We start with a 65-residue minibinder that lays two helices against its target, a type IV toxin-antitoxin system AbiEi family antitoxin domain-containing protein from Bacteroidales.

The target sequence, possibly a single domain: MNITEYIARNGGYISSAEAKKASLYDQLLYGTRTGRIVRVRRGVYALNNVLAKQMIDVEALVPGGVLCLYSAWSYHELTTQIPQAYHIAIERTRRVTLPVFPPIELSFMTQKSYELGVMEVEIDGFKVKVYDLEKSACDAIKYRNKIGLDVSSEIFKNYLSRKDRDITRLYEYASQLHVGKKIDELIKYML

The starting binder: NKMVKYYKRLVEVYTSIMKVLGKAYARDKGTEEGDLNLRQLNKSKRKYKKALAKYKEEKKKAGLN

Here is the predicted structure of the unmutated complex.
Amino acid sequence: MNITEYIARNGGYISSAEAKKASLYDQLLYGTRTGRIVRVRRGVYALNNVLAKQMIDVEALVPGGVLCLYSAWSYHELTTQIPQAYHIAIERTRRVTLPVFPPIELSFMTQKSYELGVMEVEIDGFKVKVYDLEKSACDAIKYRNKIGLDVSSEIFKNYLSRKDRDITRLYEYASQLHVGKKIDELIKYML
Amino acid sequence: NKMVKYYKRLVEVYTSIMKVLGKAYARDKGTEEGDLNLRQLNKSKRKYKKALAKYKEEKKKAGLN
Repeated sequence: MNITEYIARNGGYISSAEAKKASLYDQLLYGTRTGRIVRVRRGVYALNNVLAKQMIDVEALVPGGVLCLYSAWSYHELTTQIPQAYHIAIERTRRVTLPVFPPIELSFMTQKSYELGVMEVEIDGFKVKVYDLEKSACDAIKYRNKIGLDVSSEIFKNYLSRKDRDITRLYEYASQLHVGKKIDELIKYML
Repeated sequence: NKMVKYYKRLVEVYTSIMKVLGKAYARDKGTEEGDLNLRQLNKSKRKYKKALAKYKEEKKKAGLN
């Protein structure tokens, strides 16, 4: 049994002492050096699902969670950046207890924003919710001050280069998300 | 009246789309980009007509001219 299978079958974590007892310590060191394993605290390690580009069971960890922002932009190939956490949206009044690992970044959205443009896909055997292409493009503009104007502009430019873009849907979503004026300005300049 | 305001906003949205796509289509006519923009322009025209008809209908129900 390799260390990846061992960690997955034994609660998602392994200590240095456990790895030594299981004769997996060399694999632990190698996995940590390559980034496949991360130290979450002194002497305790977990799989780095984020760097392995492995999907997680979003619904189990965050019931009703929807992949958003960097996770959605990555899914749609609107950015080459690998997100350092799973970005998951929930309705703003919800409270969710998160595990120590994997790293999850919650986005608290109004009900209208949270429910807009949700699609369901299968990734790595998990059924996950993710915002569609147009909602994800609108969010790049809506959250432009949080992510930076250069990042926002790059993502939106990449959206507009898509053959499967739907400008009508983009404007409809932008109106509902209260970014219609900004989106219209950008489209007039960039399209 | 909320329904009147709603359909007025939709008419404004589709008007903006038709302006942008009309310009882009005229610029790129005869290319794959032009064809994409024309298909989306025609979609927006159909939605505009429906929204305008609903707007007029809701204004009449509300006693507005």

All structures and outcomes here are computed rather than measured, so real binding may differ.

The binder's first helix is mostly hydrophobic where it meets the target. Its Val13, Tyr14, Ile17 and Leu21 cover the target's Ile167, Thr168, Tyr171 and Glu172, while its Val20 and Ala24 reach the target's Ile187, Lys188 and Leu191. The second helix is more polar. Its Glu33, Leu36, Asn37 and Gln40 gather around target Arg165, and its Lys43 and Lys47 pair with target Asp166 and Glu172, respectively.

Each trial makes one swap in the parent sequence, meaning the best design so far.

## Trial 1: Ala24

Swapping alanine 24 to isoleucine is predicted to impair binding. Either side chain rests on target Leu191, but elsewhere the binder loses Arg27's hydrogen bond to that leucine's backbone, Glu33's salt bridge to target Arg165 and Val13's contact with target Tyr171. Binder Val20 picks up the tyrosine, while Arg27 comes near the like-charged Arg165. The extra bulk seems to unsettle its neighbors, and alanine stays.

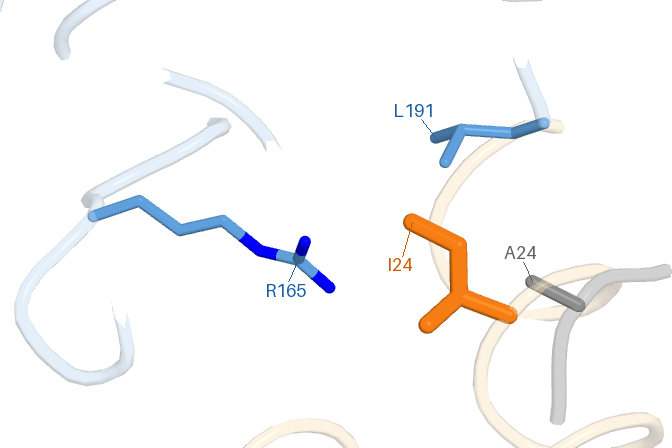
Alanine 24 to isoleucine, with the old side chain gray, the new one orange, and target Arg165 and Leu191 blue. Here and below, any dashes link polar atoms that lie close in one sampled model; a bond that most other predictions lack is treated as absent in the text.

## Trial 2: Gln40

On the second helix, glutamine 40 to glutamate is computed to be favorable. Glutamine hydrogen-bonds to the backbone of target Arg165 and Ile167 and lies against Asp166 and Ile167. Glutamate keeps the Ile167 interactions and trades the others for a salt bridge with Arg165. A complementary charge in nearly the same shape probably explains the gain, and Glu40 enters the parent sequence.

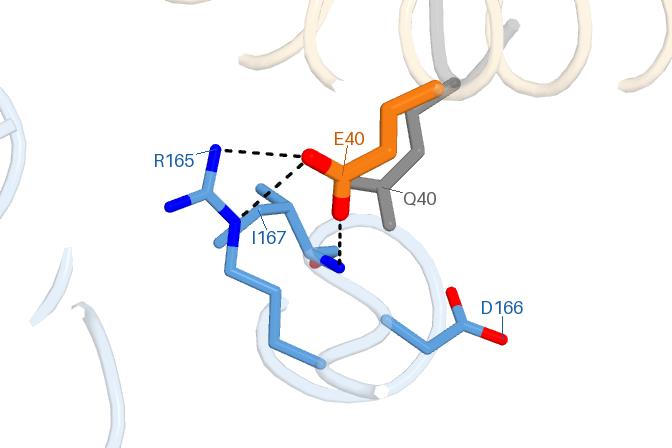
Glutamine 40 to glutamate, beside target Arg165, Asp166 and Ile167.

## Trial 3: Glu32

Changing glutamate 32 to aspartate leaves predicted binding about the same. In the parent sequence, this second-helix glutamate forms a salt bridge with target Lys163, whereas the shorter aspartate finds no lasting partner. That bridge appears dispensable, but the swap is not kept.

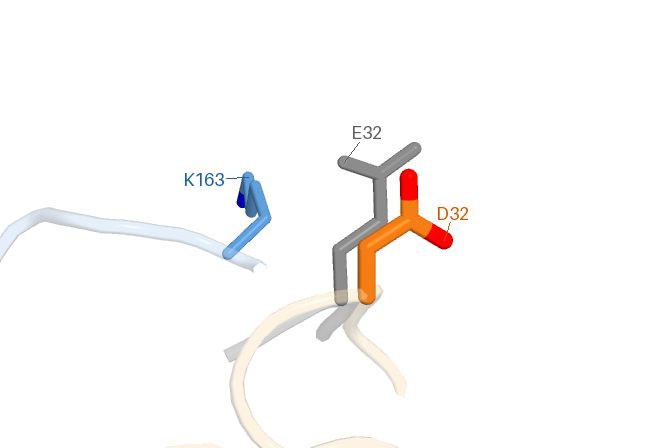
Glutamate 32 to aspartate, with target Lys163.

## Trial 4: Val20

Valine 20 to methionine is predicted to impair binding severely. Valine touches target Ile187, and methionine spreads onto Tyr171, Lys188 and Leu191 as well. Along the same helix, however, binder Ile17 loses target Thr168 and binder Leu21 loses target Ile167. The new packing may come at the expense of more valuable contacts, so valine remains.

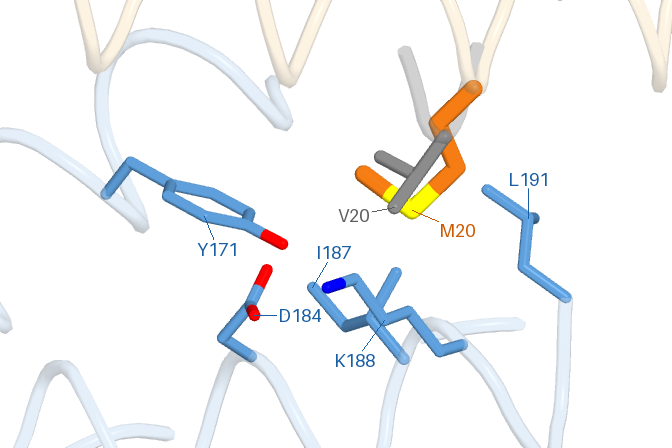
Valine 20 to methionine, among target Tyr171, Ile187, Lys188 and Leu191.

## Trial 5: Tyr14

Tyrosine 14 to phenylalanine is computed to be highly unfavorable. The ring still sits against target Thr168 and Glu172, but without a hydroxyl it cannot hydrogen-bond to the glutamate. Binder Ile17 and Leu21 again lose target Thr168 and Ile167, although binder Ser16 gains a hydrogen bond to target Asp184. The hydroxyl plausibly helps position the first helix, and tyrosine is retained.

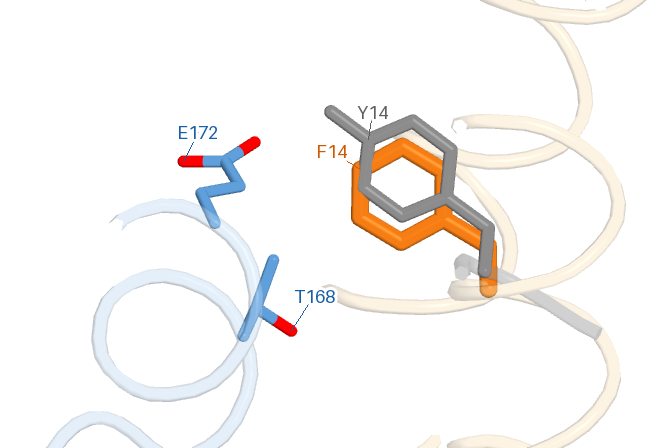
Tyrosine 14 to phenylalanine, against target Thr168 and Glu172.

## Trial 6: Val20

Valine 20 to arginine is predicted to improve binding. Arginine preserves valine's contact with target Ile187, adds packing against Lys188 and forms a salt bridge with Asp184. Methionine is long too, so the benefit likely comes from reaching an opposite charge without disturbing the neighboring contacts. Arg20 is carried forward.

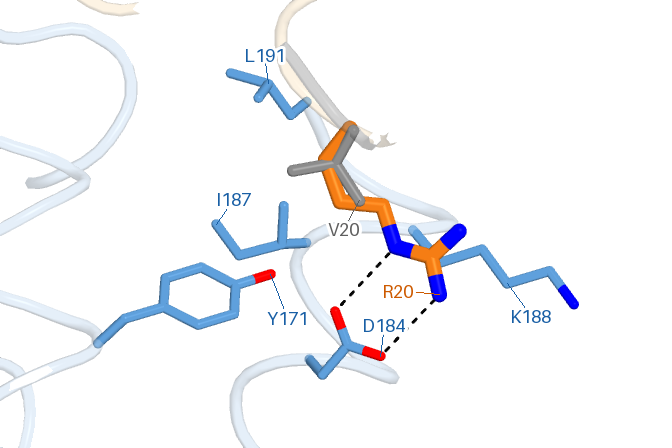
Valine 20 to arginine, near target Asp184, Ile187 and Lys188.

## Trial 7: Leu36

For leucine 36 to glutamate, the computed effect is strongly unfavorable. Leucine lies against target Arg165, while glutamate only grazes target Lys163. The arginine also loses its salt bridge with binder Glu33 and its packing with binder Glu40. Leucine may hold it in place for the acids already present, and the swap is dropped.

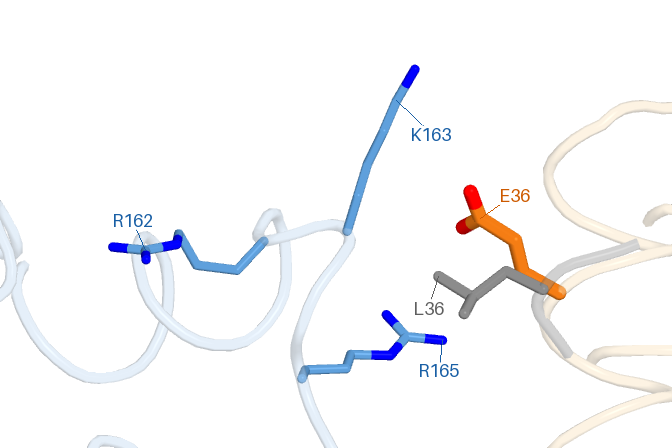
Leucine 36 to glutamate, with target Arg162, Lys163 and Arg165.

## Trial 8: Lys47

Swapping lysine 47 to glutamate is predicted to impair binding greatly. This second-helix lysine touches target Thr168 and forms a salt bridge with Glu172. The variant cannot be placed reliably on the target, so repulsion between the glutamates is only a reasonable guess. Lysine stays.

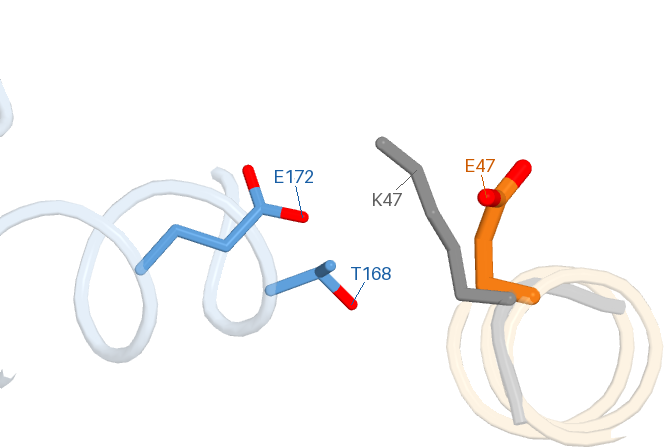
Lysine 47 to glutamate, overlaid on the parent's pose, with target Thr168 and Glu172.

## Trial 9: Ala24

Alanine 24 to isoleucine, now alongside Arg20 and Glu40, is computed to be very unfavorable. Contact with target Leu191 persists, and binder Arg20 comes close to the similarly positive target Lys188. That may not explain so large a penalty, but isoleucine fares poorly in both backgrounds, suggesting limited room. The parent sequence is unchanged.

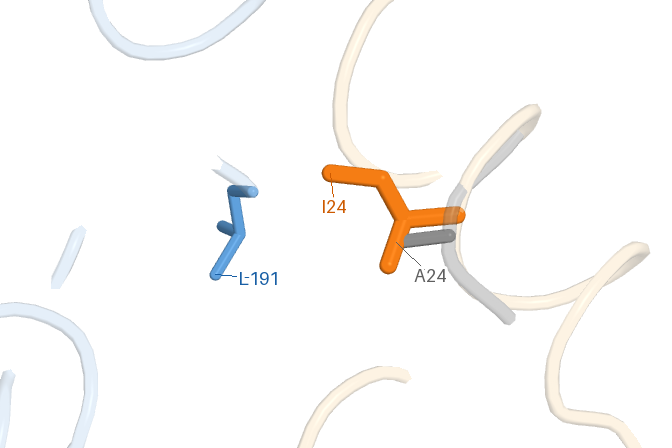
Alanine 24 to isoleucine, next to target Leu191.

## Trial 10: Asn37

Asparagine 37 to tyrosine is predicted to impair binding. A hydrogen bond to target Arg165 gives way to packing against target Leu191. Meanwhile, binder Ala24, Leu21 and Glu33 lose their respective interactions with target Leu191, Ile167 and Arg165. The large ring seems to intrude on the first helix's territory, and it is not kept.

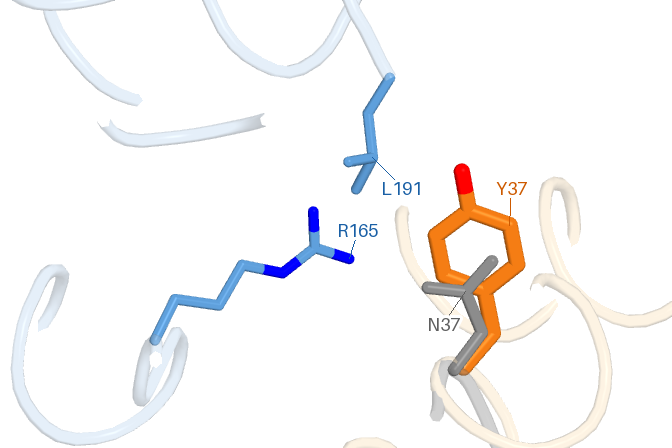
Asparagine 37 to tyrosine, with target Arg165 and Leu191.

## Trial 11: Ile17

On the first helix, isoleucine 17 to valine is computed to be favorable. Both residues contact target Thr168 and Tyr171, and binder Ser16 now meets Tyr171 too. The smaller side chain may let the helix settle closer, though the evidence is mixed: binder Glu40 stops packing against target Arg165, and binder Glu40 and Lys43 approach like charges on target Asp166 and Arg169. Val17 joins the parent sequence.

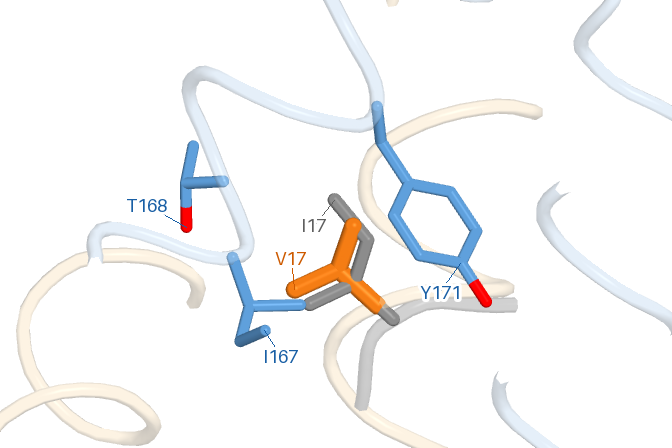
Isoleucine 17 to valine, beside target Ile167, Thr168 and Tyr171.

## Trial 12: Lys43

Lysine 43 to asparagine is computed to be neutral. Lysine rests on target Asp166 and Thr168 and forms a salt bridge with the aspartate, while asparagine only brushes them. Relief from the nearby positive charge of target Arg169 perhaps offsets the lost bridge. Lysine remains.

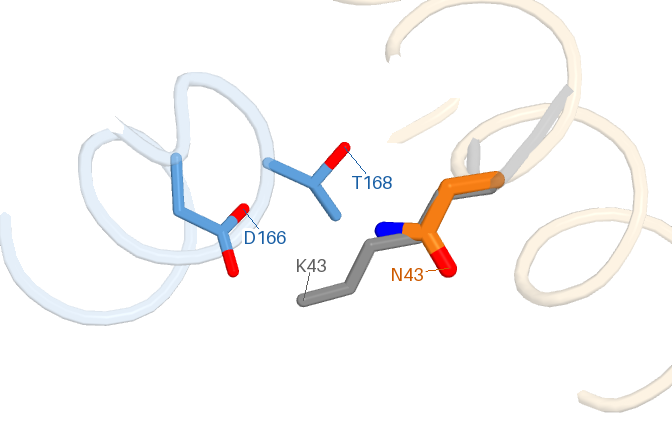
Lysine 43 to asparagine, near target Asp166 and Thr168.

## Trial 13: Ser44

Serine 44 to glycine makes little predicted difference. Both residues merely skim target Thr168, so this second-helix position probably contributes little. Binder Glu40 regains its packing against target Arg165 and moves clear of Asp166, with no evident benefit. The parent sequence keeps serine.

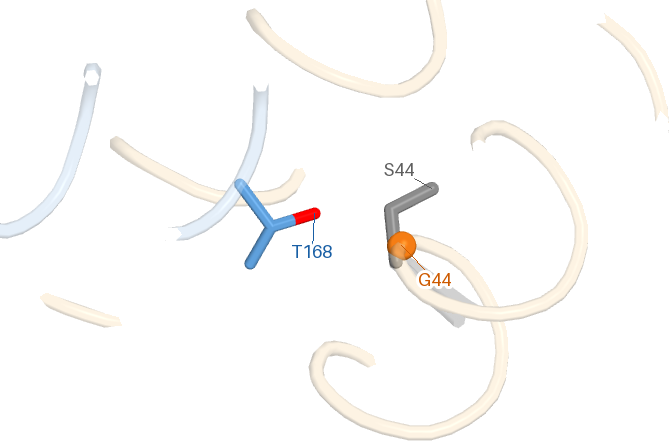
Serine 44 to glycine, by target Thr168.

## Trial 14: Glu40

Glutamate 40 to methionine is predicted to impair binding sharply. The salt bridge to target Arg165 disappears, along with the backbone hydrogen bond and packing at Ile167. Methionine instead meets target Tyr143 and Lys146, outside the original site. This suggests that the polar side chain helps locate the binder, and glutamate stays.

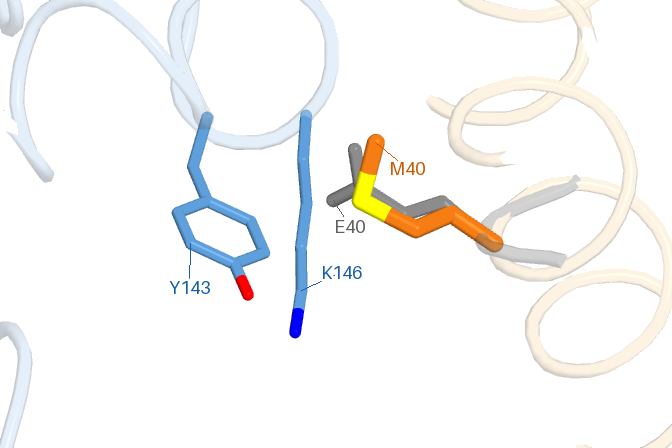
Glutamate 40 to methionine, with the old binder overlaid on the new pose near target Tyr143 and Lys146.

## Trial 15: Glu40

Changing glutamate 40 to tyrosine is computed to be strongly unfavorable. Tyrosine lies against target Arg165 and Asp166 and hydrogen-bonds to the arginine's backbone, while its own backbone bonds to target Thr168. Yet the binder shifts, and these contacts apparently cannot replace glutamate's salt bridge and hold on target Ile167. The swap is discarded.

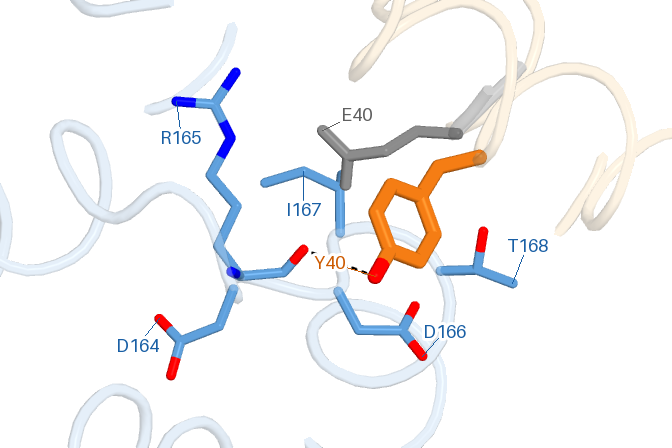
Glutamate 40 to tyrosine, along target Asp164 through Thr168.

## Trial 16: Tyr14

Tyrosine 14 to glutamine is predicted to impair binding severely. Glutamine keeps a hydrogen bond to target Glu172 but loses the packing against it and Thr168. This mirrors phenylalanine, which keeps the packing without the bond. The site appears to need both, so tyrosine remains.

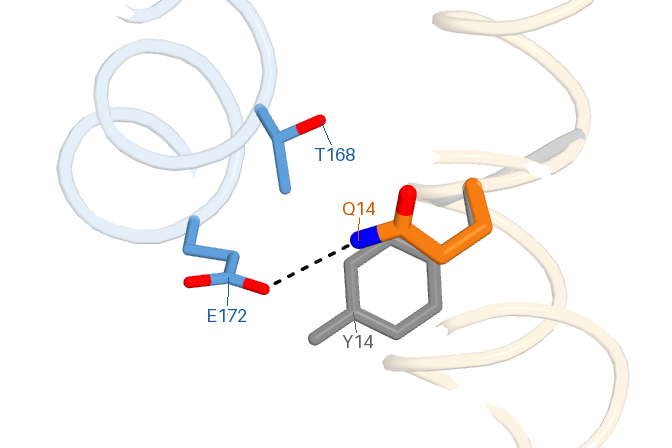
Tyrosine 14 to glutamine, with target Thr168 and Glu172.

## Trial 17: Arg27

With arginine 27 to methionine, predicted binding is essentially unchanged. The first-helix arginine hydrogen-bonds to the backbone of target Leu191, whereas methionine makes no consistent contact. The bond seems to matter little on its own, and the swap is not carried forward.

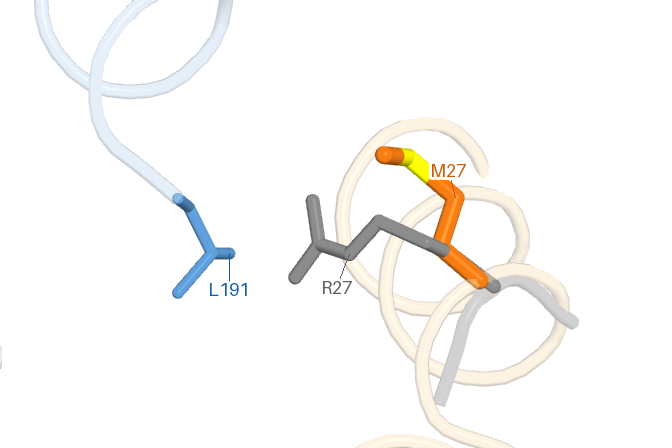
Arginine 27 to methionine, near target Leu191.

## What the predictions favor

The best design overall is: NKMVKYYKRLVEVYTSVMKRLGKAYARDKGTEEGDLNLRELNKSKRKYKKALAKYKEEKKKAGLN

It combines glutamine 40 to glutamate, valine 20 to arginine and isoleucine 17 to valine, which together are predicted to improve binding greatly over the start.

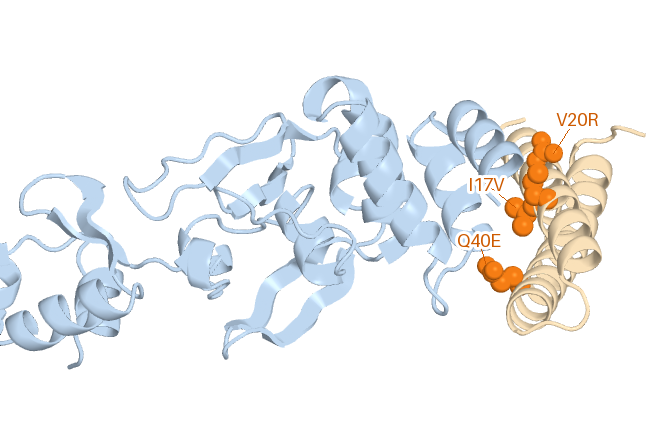
The final complex, with the target pale blue, the binder pale orange and the changed side chains as orange spheres.

On the binder's first helix, the predictions favor a close fit. Position 14 calls for tyrosine, with both ring and hydroxyl engaging target Glu172. Compact valine at 17 suits target Thr168 and Tyr171, and alanine at 24 suits target Leu191. Position 20 benefits from a long, positive side chain that reaches target Asp184.

On the second helix, they favor surrounding target Arg165 with mixed chemistry: hydrophobic Leu36, hydrogen-bonding Asn37 and acidic Glu40, alongside the untested Glu33. Position 47 is best left positive, opposite target Glu172. Binder positions 27, 32, 43 and 44 tolerate the swaps tried.

The predictions argue against bulk at 24 or 37, methionine at 20, methionine or tyrosine at 40, and acids at 36 or 47. More generally, they disfavor bulky hydrophobic additions that gain local contact while pulling neighboring residues off the target.